# Side-chain changes in a minibinder against a bacterial DUF3303 protein

The target was a bacterial DUF3303 domain-containing protein.

Target sequence: MLFLIYWELNEETDALARLQAAEKLTAAELFPPQNVEVIRFDASPDLWGVTIVEANDVESIANVINSWRIACPGIFKSTKISPARPVQEAMASAAEMIKKLS

Starting binder: SRRRLWANLSAASVALFFTFQQLMWRHRAEAAAAGGSGDLSDEEVLRRIESTPKDAELLRRAYEIVPELARILRERAAARQ

Predicted structure:
């Protein structure tokens, strides 16, 4: 299942705190996750970005995000996770609904 | 054999990507606060980072910690010459 992840960094998070969190997550074998495939990892010129993944469930993604928040408190100002579908699939579903409503 | 789902992403590389994004944002924000537009090109922001001793030192330390990042940045530096 395709998921969209919006993430926004806190402007005040220290670079050393992020590196220390990365070391902790690596040592604990919490990153990389085994059941999440990253398709895109894009940063804006501001403090936010989007990650697109294939995963079986939202909990796998939430666990990755929470592991970073635990290892580096305040790393994210906000996050959003949403299932998504290719636009072609969404258009096909809409066409079937239009037929049924006519 | 197994397929790697995260072949090119380590936790260290993620942390450094976030740090690099934060540095670029901060230099644009400082330019805007000094009465500029804050519409600096990536090249202009990178020059400001390289000329700021604390930020340049942070990038140098990143090269020591993440060998893959160091290789990529050396390749980019060679391509700019």
């Amino acid at each position: 299942m395709l998921f969209l992840i919006y993430w926004e960094l806190n402007e005040e998070t220290d670079a050393l705190a992020r590196l220390q969190a990365a070391e902790k997550l690596t040592a604990a074998e919490l990153f990389p996750p085994q059941n999440v495939e990253v398709i895109r990892f894009d940063a804006s010129p501001d403090l936010w970005g989007v990650t697109i993944v294939e995963a079986n469930d939202v909990e796998s993604i939430a666990n990755v995000i929470n592991s970073w928040r635990i290892a580096c408190p305040g790393i994210f100002k906000s996050t959003k996770i949403s299932p998504a579908r290719p636009v072609q699939e969404a258009m096909a579903s809409a066409a079937e609904m239009i037929k049924k409503l006519s | 054999s197994r397929r790697r789902l995260w072949a090119n992403l380590s936790a260290a590389s993620v942390a450094l990507f976030f740090t690099f994004q934060q540095l670029m944002w901060r230099h644009r924000a400082e330019a805007a606060a000094a009465g500029g537009s804050g519409d600096l090109s990536d090249e202009e922001v990178l020059r400001r980072i390289e000329s700021t001793p604390k930020d340049a030192e942070l990038l140098r330390r990143a090269y020591e910690i993440v060998p893959e990042l160091a290789r990529i940045l050396r390749e980019r530096a060679a391509a700019r010459q």

Every structure and outcome here came from a model's prediction, not from an experiment.

## 1. F18I

Binder F18, on helix 2, sat among target W7, L9, R18, F41, I75 and F76. F18I left the design a far weaker predicted binder than the start. The model could not place it reliably, so there were no new contacts to read. Isoleucine probably could not fill this largely hydrophobic pocket as the ring had.

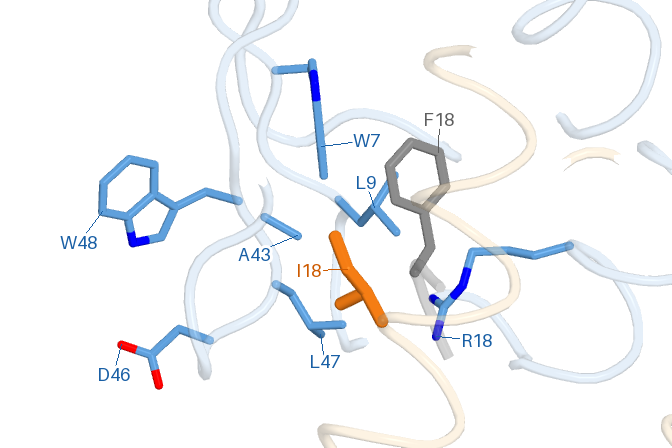
F18I, with the old side chain gray, the new one orange, and target residues including W7, L9 and R18 blue. In every panel, a dashed line is a polar contact in that particular model; the description keeps to bonds found in a majority of the models.

## 2. W25R

Binder W25, on helix 2, lay against target E11, D46 and L47. W25R was predicted to render the binder less potent than the current lead, still the starting design. Arginine formed salt bridges with target E11 and D46, but in this setting they apparently did not repay the loss of the broad indole ring.

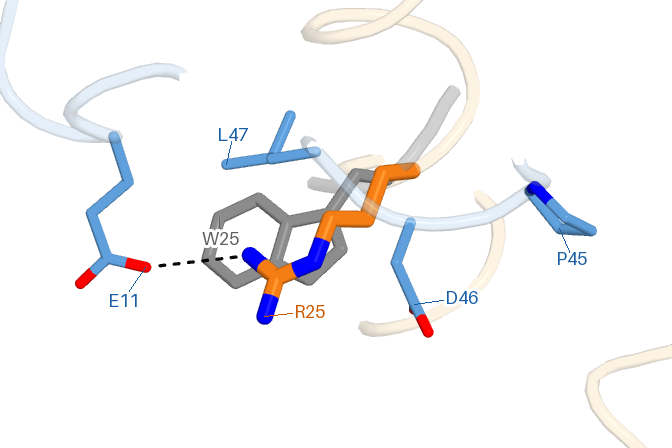
W25R beside target E11, P45, D46 and L47.

## 3. T19D+Q21W

On helix 2, binder T19 touched target A15 and hydrogen-bonded to R18. Binder Q21 contacted target W7, A43 and L47, and hydrogen-bonded to the backbone of S44, D46 and W48.

T19D+Q21W yielded a binder expected to grip far less firmly than the current lead. No dependable bound structure emerged. Tryptophan may have been too bulky, or aspartate costly to bury, but the effects could not be separated.

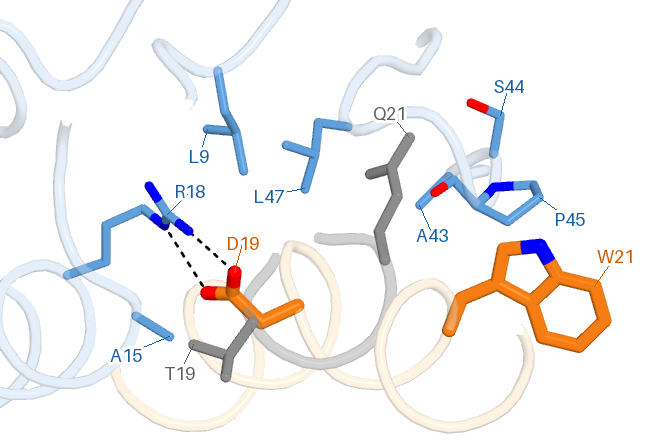
T19D+Q21W amid target residues including A15, R18, A43 and L47.

## 4. A15G

Binder A15, on helix 2, rested against target R18 and L19. Set against the current lead, A15G was far inferior in predicted binding. Its position on the target was uncertain. Glycine removes a packing methyl group and tends to loosen helices, and either could have mattered.

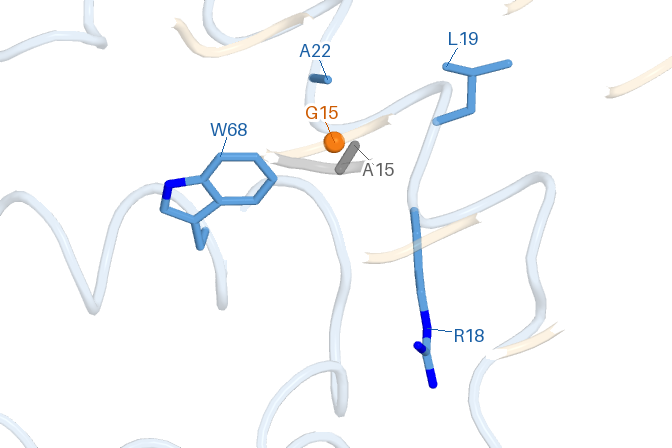
A15G near target R18, L19, A22 and W68.

## 5. L69Q

Binder L69, on helix 4, had no consistent contact with the target. Modelling L69Q suggested better binding, and this mutant became the current lead.

Glutamine lay against target T26 and hydrogen-bonded to it and to the backbone of A22. Elsewhere, binder F17 gained target W7 and A43, binder L73 reached target P32, and binder L16 lost target L19. The amide likely helped by engaging polar groups that leucine could not.

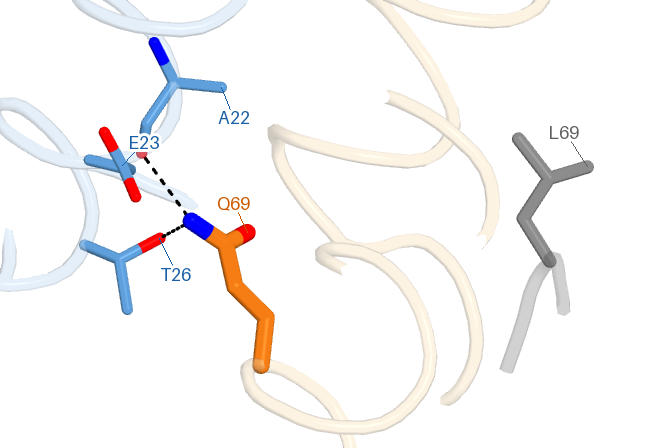
L69Q with target A22, E23 and T26, the old binder overlaid on the new pose.

## 6. V14L

Binder V14, on helix 2, nestled against target F31, F41 and W68. With V14L, the binder ranked far below the current lead in predicted binding. Leucine lost target W68, while binder F18 lost target I75 and F76 and binder Q21 lost target A43. Its shape probably fitted poorly and unsettled neighboring side chains.

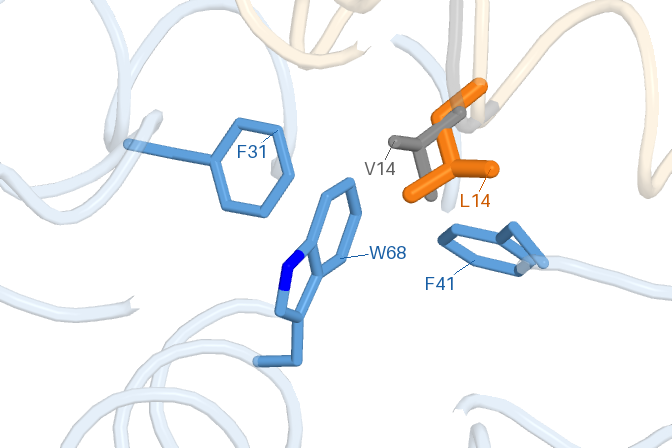
V14L against target F31, F41 and W68.

## 7. L58I

Binder L58, on helix 4, touched target A15 and L16. L58I left the design a stronger predicted binder and was carried forward with L69Q. Isoleucine touched only target A15, and binder W25 gained a hydrogen bond to target D46. The local contacts did not explain the improvement.

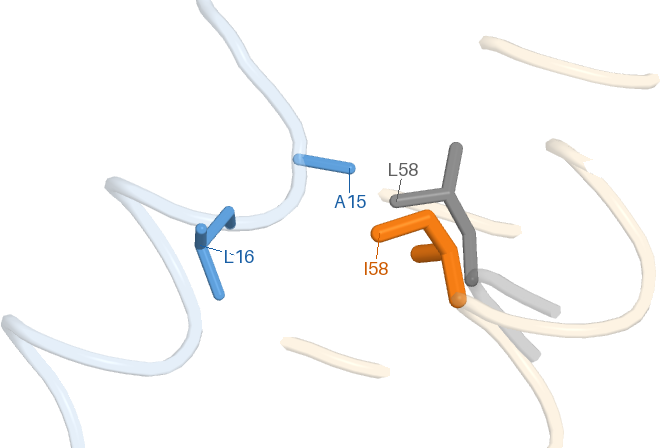
L58I beside target A15 and L16.

## 8. W6E+W25R

Binder W6, on helix 1, covered target V38 and F41. Binder W25 lay on target E11, D46 and L47, hydrogen-bonding to D46. In the model, W6E+W25R rendered the binder far less potent than the current lead.

Glutamate only grazed target V38, arginine met D46 and L47 without a salt bridge, and binder T19 lost target A15. Putting a charge over a hydrophobic patch plausibly hurt, although W6E was never tested alone.

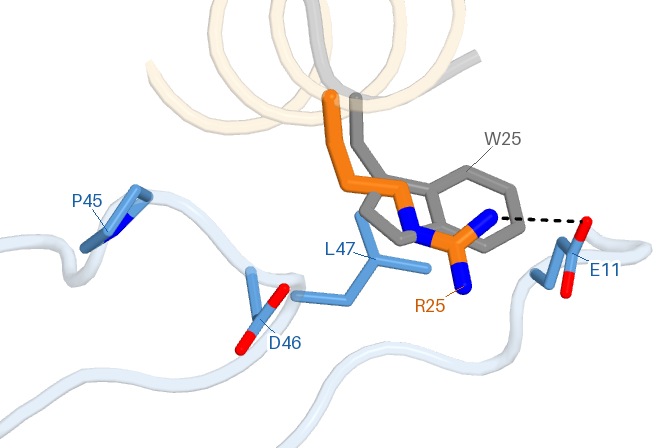
The W25R change with target E11, P45, D46 and L47.

## 9. Q21M+A62F

Binder Q21 still touched target W7, A43 and L47 and bonded to the backbone of S44, D46 and W48. Binder A62, on helix 4, touched target L19. Q21M+A62F yielded a binder predicted to grip more firmly, and both changes joined the current lead.

Methionine gave up the hydrogen bonds but contacted target W7, L9, A43, L47 and W48, while phenylalanine stayed on target L19. Binder A15 traded target L19 for W68, and binder W25 lost target D46. Fuller hydrophobic packing may have outweighed the lost bonds, though neither change could be credited alone.

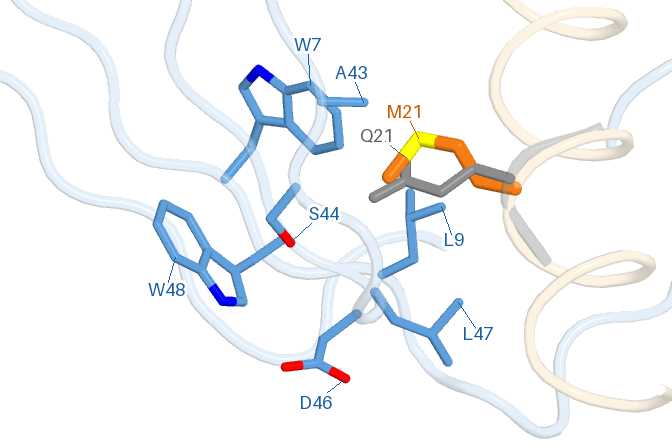
Q21M among target residues including W7, L9, A43, L47 and W48.

## 10. V14I

Binder V14 still faced target F31, F41 and W68. Set against the current lead, V14I was about indistinguishable in computed binding and was not kept. Isoleucine retained all three partners, though binder L9 lost target F41. Unlike leucine, it branches at the beta carbon as valine does, which suggested that shape mattered more than size.

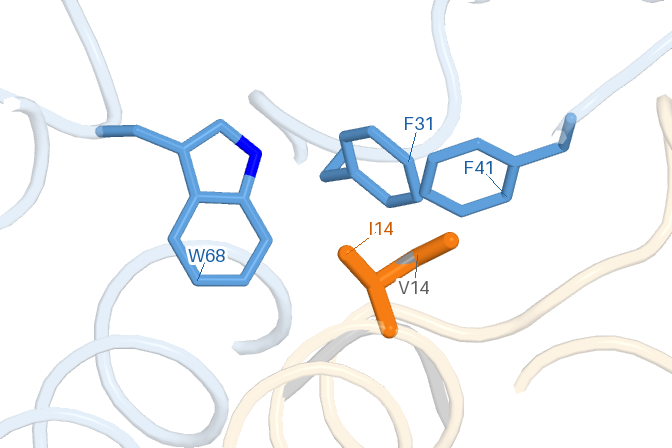
V14I against target F31, F41 and W68.

## 11. F18Y

Binder F18 still occupied the pocket of target W7, L9, R18, F41, I75 and F76. Modelling F18Y suggested far poorer binding. No trustworthy placement was found. The pocket may have offered neither room nor a partner for the hydroxyl; together with F18I, this pointed to a close fit around phenylalanine.

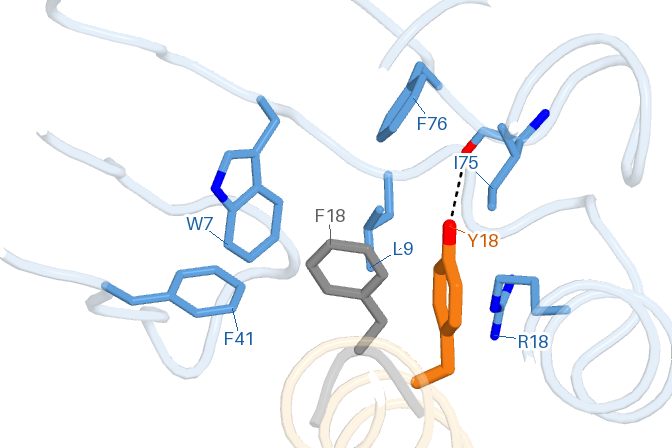
F18Y with target W7, L9, R18, F41, I75 and F76.

## 12. T19I

Binder T19 touched target A15 and hydrogen-bonded to R18. With T19I, predicted binding fell far below that of the current lead. Isoleucine contacted both residues but lacked the hydrogen bond. Binder R26 also lost its bond to the target E11 backbone, and binder I58 lost its contact with target L16, which the current lead had. Threonine's small, neutral, polar side chain probably suited this site.

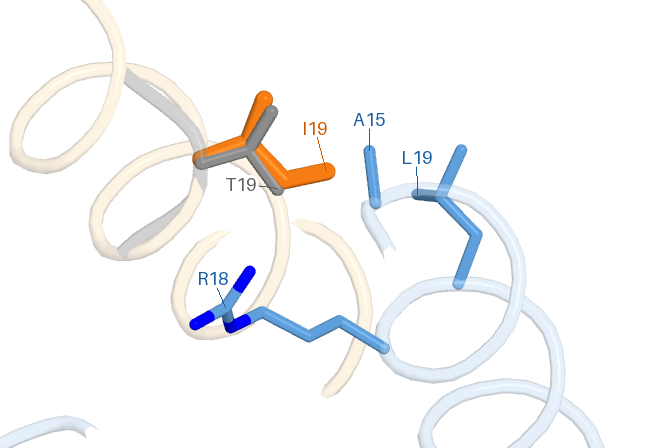
T19I near target A15, R18 and L19.

## 13. W25R

In the current lead, binder W25 touched only target E11 and L47. This time W25R left the design about as good a predicted binder, and it was not adopted. Arginine kept target L47 and formed a salt bridge with D46, while binder W6 gained target F31 and P33. Having already lost target D46, tryptophan may have had less to give up than in mutant 2.

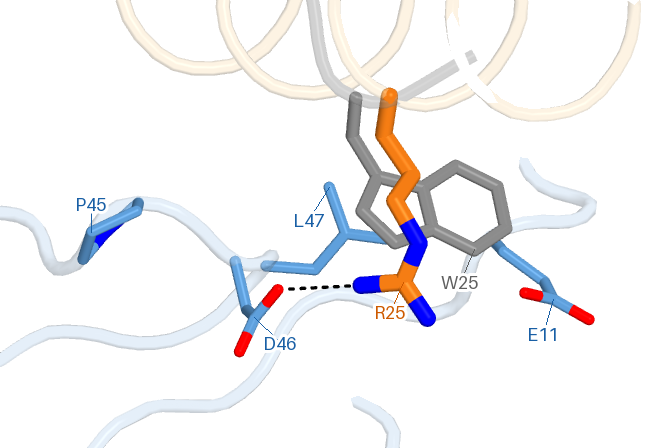
W25R alongside target E11, P45, D46 and L47.

## 14. R76W

Binder R76, on helix 4, hydrogen-bonded to the backbone of target T26 and lay against E29. R76W was computed to render the binder far less potent than the current lead.

Tryptophan found no lasting contact, and binder Q69 lost its hold on target A22 and T26. New contacts from binder W6, L9 and R61 to target R40, V38 and L19, respectively, did not compensate. Arginine had probably helped anchor this end of the helix.

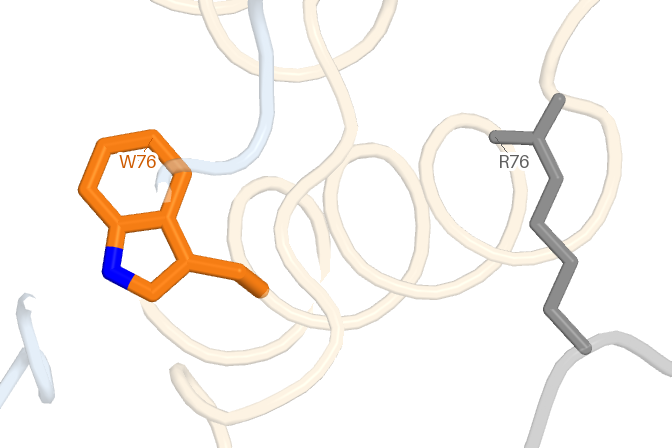
R76W, with the old binder overlaid on the new pose and no target residue near enough to draw.

## 15. I72F

Binder I72, on helix 4, only brushed target T26. I72F yielded a binder expected to grip far less firmly than the current lead. Phenylalanine made no stable target contact, and binder R76 lost its bond to the target T26 backbone. The ring may have disturbed the helix's seating, but the contacts hardly explained so large a drop.

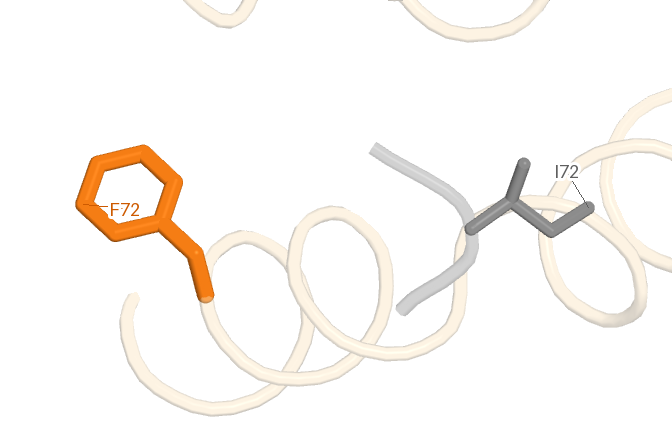
I72F, with the old binder superposed on the new pose and no target residue within drawing range.

## 16. L9Y

Binder L9, in the loop before helix 2, touched target F41. Set against the current lead, L9Y was inferior in modelled binding. Tyrosine reached both target V38 and F41, and binder W25 regained target D46, so the contacts offered no clear reason for the decline.

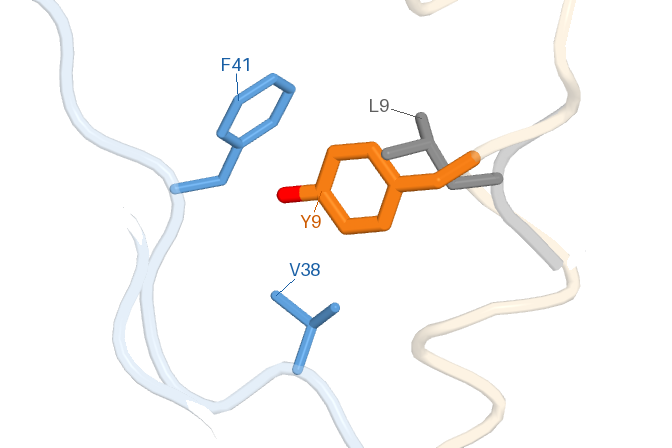
L9Y beside target V38 and F41.

## The best design and what the target favors

The best design carried Q21M+L58I+A62F+L69Q. It was predicted to bind far better than the start, with a confidently modelled interface.

Final binder: SRRRLWANLSAASVALFFTFMQLMWRHRAEAAAAGGSGDLSDEEVLRRIESTPKDAEILRRFYEIVPEQARILRERAAARQ

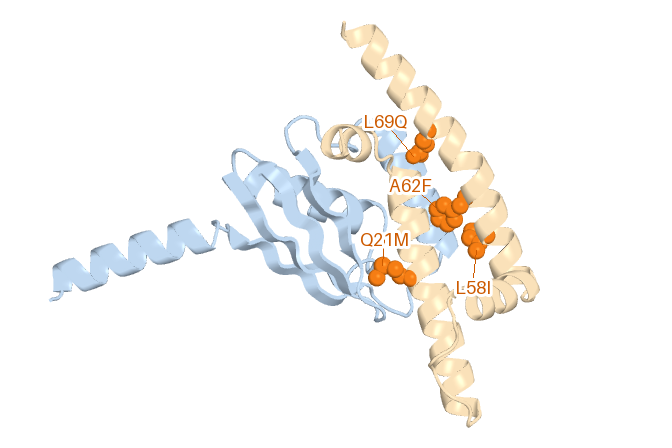
The final complex, with the target pale blue, the binder pale orange and side chains that differ from the start as orange spheres.

The predictions favored an interface built on binder helix 2: phenylalanine at 18 for the hydrophobic pocket, beta-branched valine or isoleucine at 14, alanine at 15, and threonine at 19 to bond with target R18. Tryptophan at 25 was the safer choice, as arginine matched it in only one background.

On binder helix 4, they favored isoleucine at 58 and 72, with Q69 and R76 supplying hydrogen bonds around target T26. Hydrophobic binder M21 and F62 were favored as a pair. Binder W6 and L9 were best left covering target V38 and F41, though the evidence for W6 came from a double change.

The predictions argued against reshaping binder F18, against leucine at 14, glycine at 15 or isoleucine at 19, and against the aromatic rings tried at 9, 72 and 76. Extra contacts or salt bridges alone did not ensure better predicted binding.